# Substitutions at the interface of a minibinder and a LytTr protein

A helical phenylalanine, flanked by hydrophobic and charged side chains, marks the site studied here on the LytTr DNA-binding domain protein from Enterococcus. The starting design is a 71-residue minibinder with four helices.

Target sequence: MKKEKKMFKIAICNDAEEINSQIEAFIHAYSLDSYKVDVFSDSYSLIQSLKNNDHMLYFLNIEKDNQGIEVAKTVRKYNLNAFIVFLANHKKYMSEIFEIRTFDYVLKPVTKERIFRIMDDISRLLNLNKKQFVFSVNNMNNYISFGEIIYFEKHKRQTMLHHVSGMSKVFYMNTDQILEQLDACFTQIHTSFIININFVRQASRTKVILNNHRGIELPISRKYRENVSNKFIHLQK

Starting binder sequence: MTDEEVFERIVELLDQAAASSDPDEQVALYREGHQLIKDNDLSEETMSRILKAAYEFSQPHPDVLQYLINS

This is the structural model for those sequences.
Amino acid sequence: MKKEKKMFKIAICNDAEEINSQIEAFIHAYSLDSYKVDVFSDSYSLIQSLKNNDHMLYFLNIEKDNQGIEVAKTVRKYNLNAFIVFLANHKKYMSEIFEIRTFDYVLKPVTKERIFRIMDDISRLLNLNKKQFVFSVNNMNNYISFGEIIYFEKHKRQTMLHHVSGMSKVFYMNTDQILEQLDACFTQIHTSFIININFVRQASRTKVILNNHRGIELPISRKYRENVSNKFIHLQK
Amino acid sequence: MTDEEVFERIVELLDQAAASSDPDEQVALYREGHQLIKDNDLSEETMSRILKAAYEFSQPHPDVLQYLINS
Repeated sequence: MKKEKKMFKIAICNDAEEINSQIEAFIHAYSLDSYKVDVFSDSYSLIQSLKNNDHMLYFLNIEKDNQGIEVAKTVRKYNLNAFIVFLANHKKYMSEIFEIRTFDYVLKPVTKERIFRIMDDISRLLNLNKKQFVFSVNNMNNYISFGEIIYFEKHKRQTMLHHVSGMSKVFYMNTDQILEQLDACFTQIHTSFIININFVRQASRTKVILNNHRGIELPISRKYRENVSNKFIHLQK
Repeated sequence: MTDEEVFERIVELLDQAAASSDPDEQVALYREGHQLIKDNDLSEETMSRILKAAYEFSQPHPDVLQYLINS
């Protein structure tokens, strides 16, 4: 059947059954039917499963001589985009996980509130990555995931899409056509600028600073200030 | 360094790595971030912010990632 529902699969690999059961219960409390949870009591069984499985989120223990780090490195060989969350008793291994593209690092005890924040963050990123912006150049369609778009810039009839890679895509599309494809994660802040809210580092009444490292500063025109203020209230952290 | 100072510096390193076309430069920048984390006693919250920033806007070329992982 071509209408197969793709389940979001979660792997938990930890040798403490109580912790595994707690995390599984928190995930089900977050959403009863959205996730398939597979629990692995040891790293060997998880590693063997990687050949035939496509788990999207991994909860890994990082307590024994960095064995969990080696598991995560192996996961990355099979899946560059998987979400990896480490569970730890202390801060000892923080630097080691930075280069693995780890999503989060959680000190035990693991709370429901902490798991819910992780699941919210993942859900937001997955929504961005599932949706694509489409534009045409020379009768060829180009598809860019919402999560890869930092902002759009208008110059007369041209639109410049500023991509996370540092490269720009130039095409002809008016503001209404651009906004029609986008969702609530994008907002217009100026006649010339439409931004992805997920990249806002700082915001004031008159400007935003974006996470594209150099702190690109974009003005908020008076016309858009009220709408932008409402959006950033919901994103305060 | 304060947690916030470490975070801001690592964000700078990540942006430089994302803008670089030189794999050796990318590796060096990620390793500088590693050293900053190692040299500072960061809170769980700051580490979470760093990891999220690295995940969201610094997606290294697969070859660079594999090199970092294997070395």

All structures are predictions, and every binding outcome is inferred from them without measurement. Each round makes one or more substitutions in the reference, the best design so far, and is judged against it.

## The central patch and its edges

Round 1 makes K52E in binder helix 3, where the lysine lies against target F103 and forms salt bridges with target D104 and D121. Predicted binding is reduced, and K52 stays. The glutamate pairs with target R124 but sits close to the like charge of D121, and binder Y55 loses its hydrogen bonds to the target. The acidic pair probably favors a positive partner.

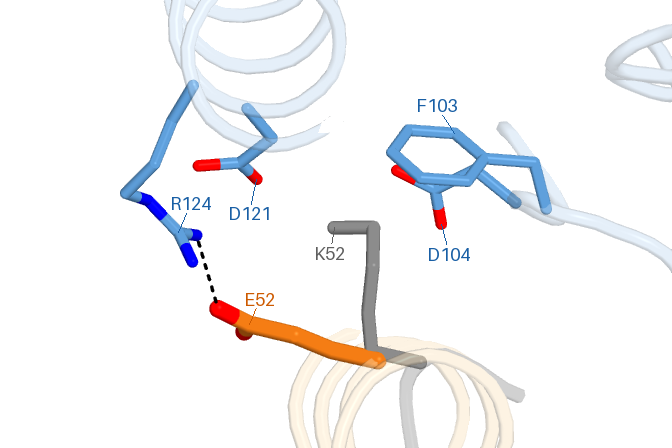
K52E is shown with the old side chain in gray, the new one in orange, and target F103, D104, D121 and R124 in blue. These views use one predicted model apiece and draw its polar contacts as dashes; some don't hold up in repeat predictions, and the text doesn't count them.

Round 2 combines G33A/L51F. In the reference, binder G33 only grazes target F98, while binder L51 rests against target F98, T102, F103, D104 and Y105. The variant is a poorer predicted binder and is dropped. A33 now meets F98, and F51 adds target I97 to the leucine's contacts. The extra bulk may strain a close fit, although neither substitution can be blamed alone.

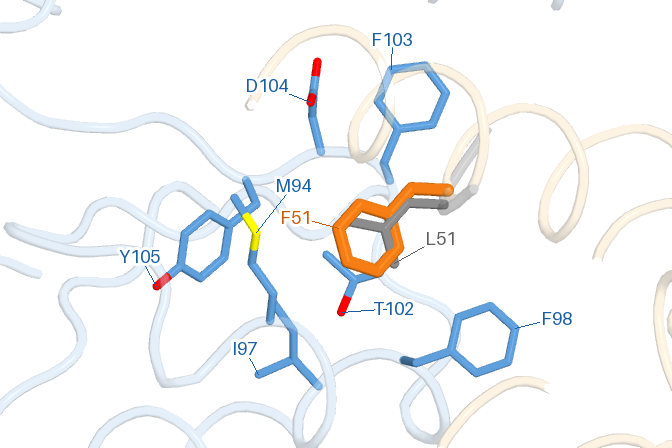
L51F is shown among target I97, F98 and T102 through Y105.

Round 3 tests L13F in helix 1, at a leucine with no consistent target contact. Predicted binding is unchanged, so the reference stands. The phenylalanine finds no steady partner either, which suggests that this position lies outside the working interface.

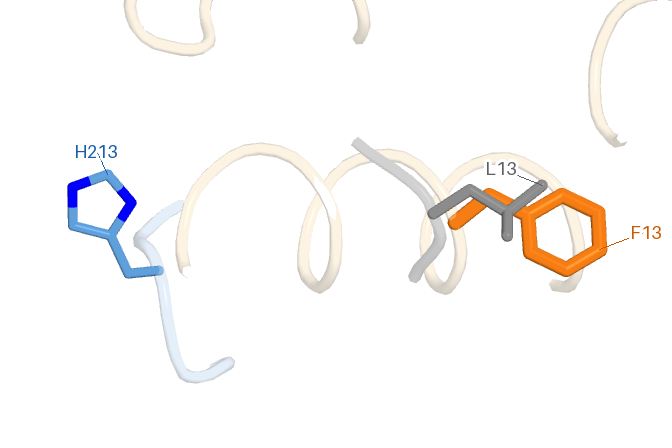
L13F is drawn with target H213.

In round 4, L42R alters the loop between binder helices 2 and 3, where the leucine's backbone hydrogen-bonds to target K91. Predicted affinity stays about level, and L42 is retained. Arginine keeps the same bond, as is plausible for an interaction made by the main chain.

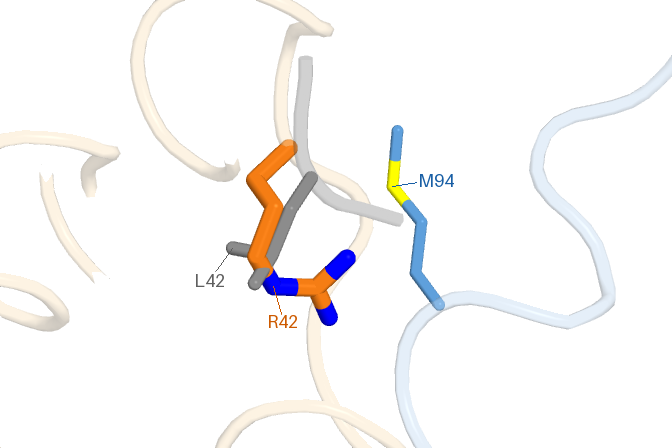
L42R appears beside target M94.

Round 5 introduces I10W at a helix 1 isoleucine that touches target F98. The substitution is expected to hurt and is not kept. Tryptophan still reaches F98, but the surrounding contacts shift: binder M47 and A54 gain the ring, while binder Y30 loses it. The large indole may disturb how the helices enclose F98.

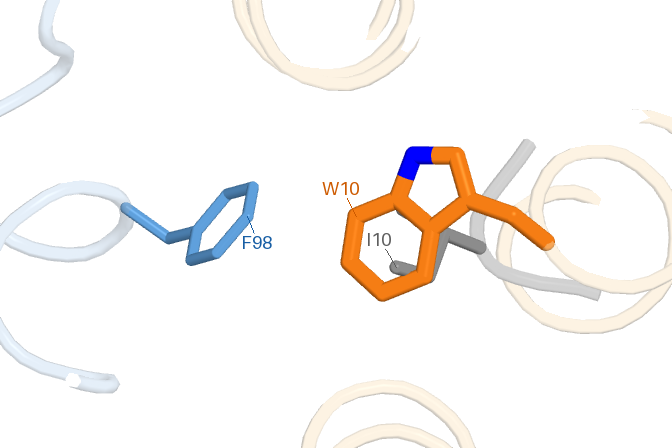
I10W is shown with target F98.

Round 6 makes I50K/A54G in helix 3, where I50 lies against target F98 and A54 brushes it. The variant is expected to be a far weaker binder, and the starting design remains the reference. Its placement on the target is too uncertain for contacts to be read. A charge in a hydrophobic patch and a glycine within a helix could both be costly, but their effects are not separated.

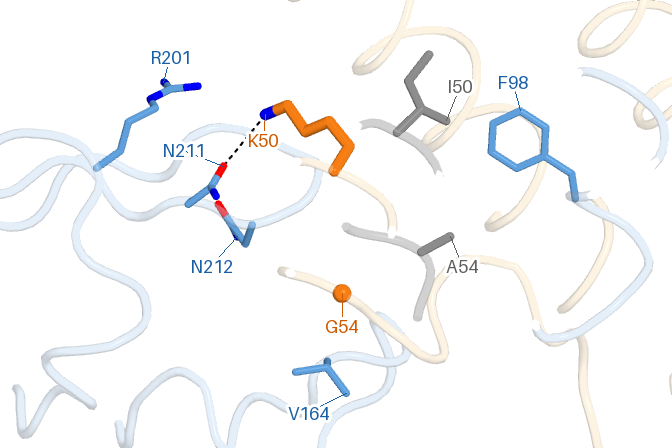
I50K/A54G is drawn with target F98, V164, R201, N211 and N212.

## Around target E99 and R101

Round 7 pairs H34R/Q59E. Binder H34, in helix 2, touches target S95 and E99 and hydrogen-bonds to the S95 backbone; binder Q59, in helix 3, touches target R101. Predicted affinity increases, and the variant becomes the reference. R34 forms a salt bridge with E99, and E59 forms one with R101. Charge pairing is the likely benefit, though this round alone cannot apportion it.

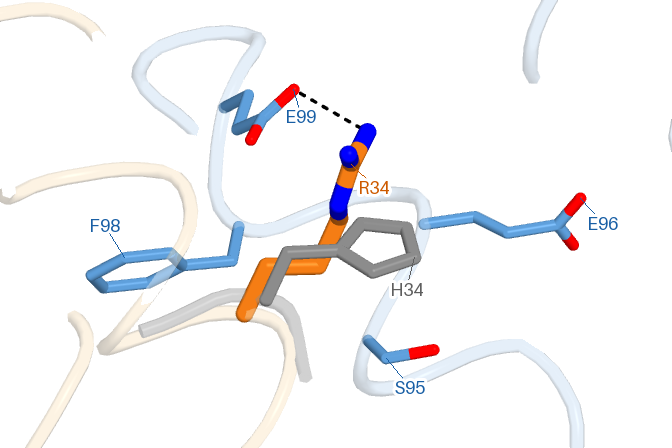
H34R is shown beside target S95, E96, F98 and E99.

Round 8 applies R34K to the arginine that contacts target S95 and pairs with E99. The result is an equivalent predicted binder, so R34 stays. Lysine preserves both the contacts and the salt bridge, suggesting that either positive group serves.

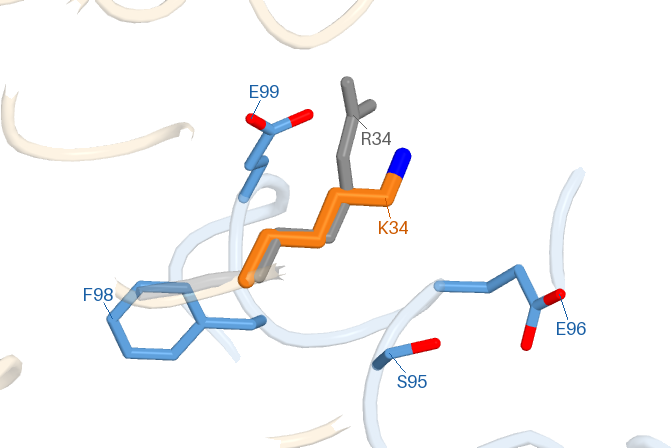
R34K is drawn with target S95, E96, F98 and E99.

Round 9 makes R34Y, again replacing the arginine next to target S95 and E99. Predicted affinity decreases, and the reference is retained. Tyrosine touches target S95, E96 and E99 but forms no salt bridge, and binder L51 loses contact with target F98. Broader contact apparently does not make up for the missing charge.

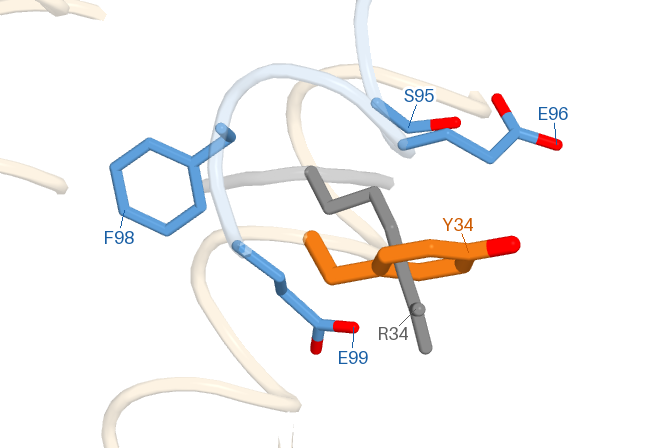
R34Y appears with target S95, E96, F98 and E99.

In round 10, Y55F removes a hydroxyl from helix 3. The tyrosine hydrogen-bonds to the backbone of target N81 and sits among target F83, R101, F103 and L125. Predicted binding is improved, and F55 is carried forward. Phenylalanine gives up the N81 bond but keeps the other neighbors, and its backbone hydrogen-bonds to R101. This largely nonpolar pocket may suit a plain ring because burying a hydroxyl can cost more than its bond returns.

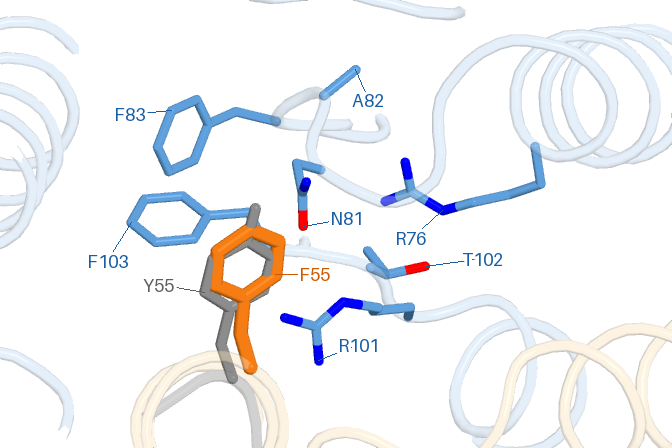
Y55F is shown among target N81, F83, R101 and F103.

Round 11 tests the reversion E59Q, at a glutamate that in the current reference simply rests against target R101. Predicted binding is essentially unchanged, and E59 remains. Glutamine makes no lasting target contact, so the E59 interaction seems dispensable. This points to H34R as the main source of the gain in round 7.

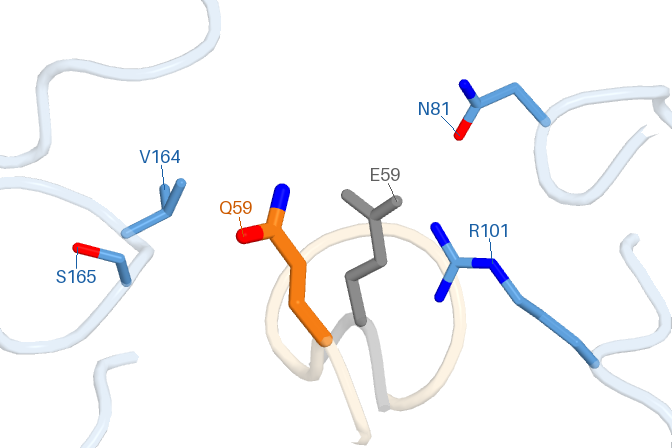
E59Q is drawn with target N81, R101, V164 and S165.

## Along the target from K91 to R101

Round 12 places S43H in the loop before binder helix 3, where serine only skims target K91 and M94. The substitution is expected neither to help nor to hurt, and is not adopted. Histidine makes equally marginal contact, consistent with a position on the fringe of the site.

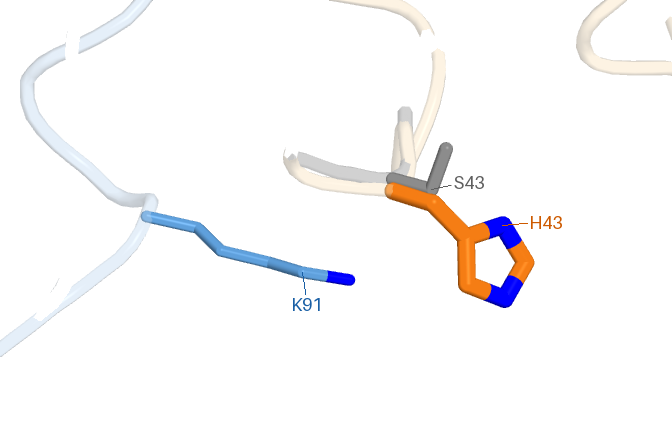
S43H appears beside target K91.

Round 13 makes I37Y in helix 2, whose isoleucine fits against target M94, S95 and F98. Predicted affinity decreases sharply, so I37 stays. Tyrosine retains M94 and S95 but loses F98, as does binder Y30, although binder R34 gains contact with it. The longer, more polar side chain probably fits this hydrophobic space poorly.

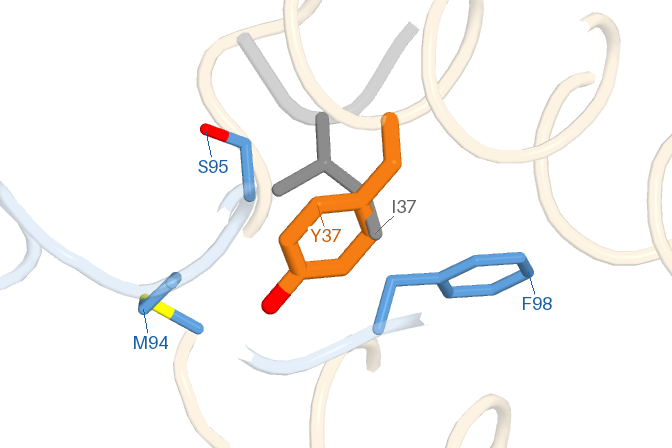
I37Y is shown with target M94, S95 and F98.

Round 14 repeats R34K, now with binder F55 present and the arginine still engaging target S95 and E99. Predicted binding is again unchanged, and the reference keeps R34. Lysine maintains the E99 salt bridge, supporting the view that charge matters more here than the shape of the charged group.

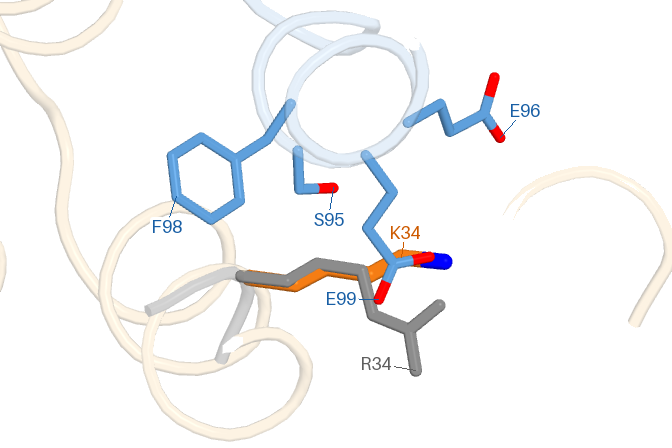
R34K is shown near target S95, E96, F98 and E99.

Round 15 introduces S58L in helix 3, where the serine's backbone hydrogen-bonds to target R101. The variant is expected to be a stronger binder and becomes the reference. Leucine lies against R101 in place of that bond, perhaps covering the nonpolar stem of the arginine. Shifts elsewhere may also contribute: binder Y30 gains a hydrogen bond to the target F98 backbone and binder R34 meets F98, although binder I10 loses that contact.

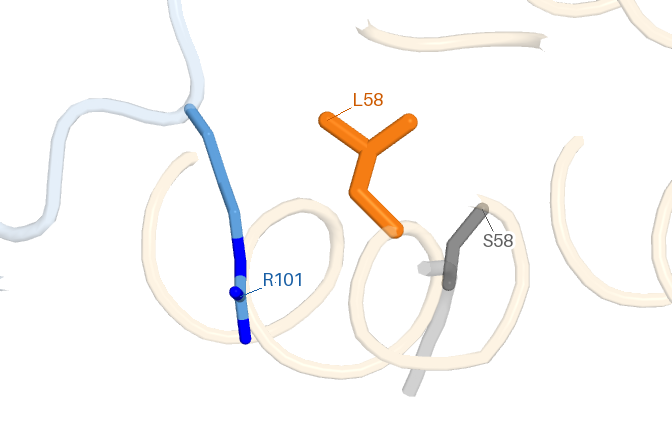
S58L is drawn with target R101.

## The interface as a whole

The best design overall carries H34R/Y55F/S58L/Q59E and is a far better predicted binder than the starting design, with a confidently modelled interface.

Final binder sequence: MTDEEVFERIVELLDQAAASSDPDEQVALYREGRQLIKDNDLSEETMSRILKAAFEFLEPHPDVLQYLINS

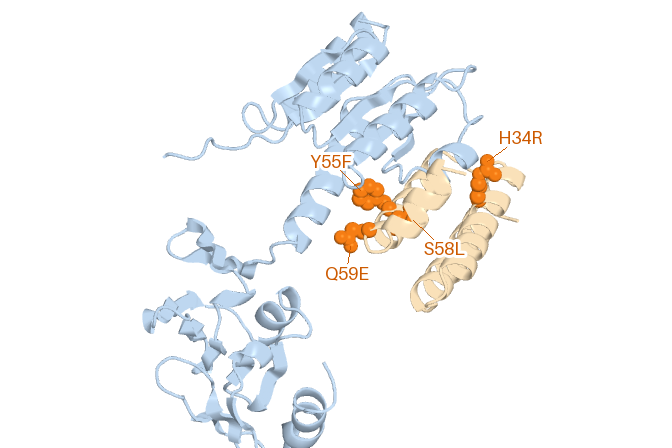
The final complex shows the target in pale blue and the binder in pale orange, with side chains that differ from the start as orange spheres.

The predictions favor a binder that surrounds target F98 with closely fitted, mostly hydrophobic side chains from helices 2 and 3, here Y30, I37, I50, L51 and A54. Beside this patch, they prefer phenylalanine to tyrosine at binder position 55, against target F83, F103 and L125, and leucine to serine at position 58, against target R101.

Around the nonpolar center, they favor complementary charge: arginine or lysine at binder position 34 for target E99, and lysine at position 52 for target D104 and D121. Binder D41, E44 and E45 also pair with target K91, R114 and R117, respectively, though no round tests them. Binder positions 13, 42, 43 and 59 tolerate the substitutions tried alone, without predicted gain.

The predictions disfavor an acid at binder position 52 and the large aromatics tried at positions 10, 34 and especially 37. They also disfavor added bulk at positions 33 and 51 together and, strongly, lysine at 50 combined with glycine at 54, both pairs lying next to target F98.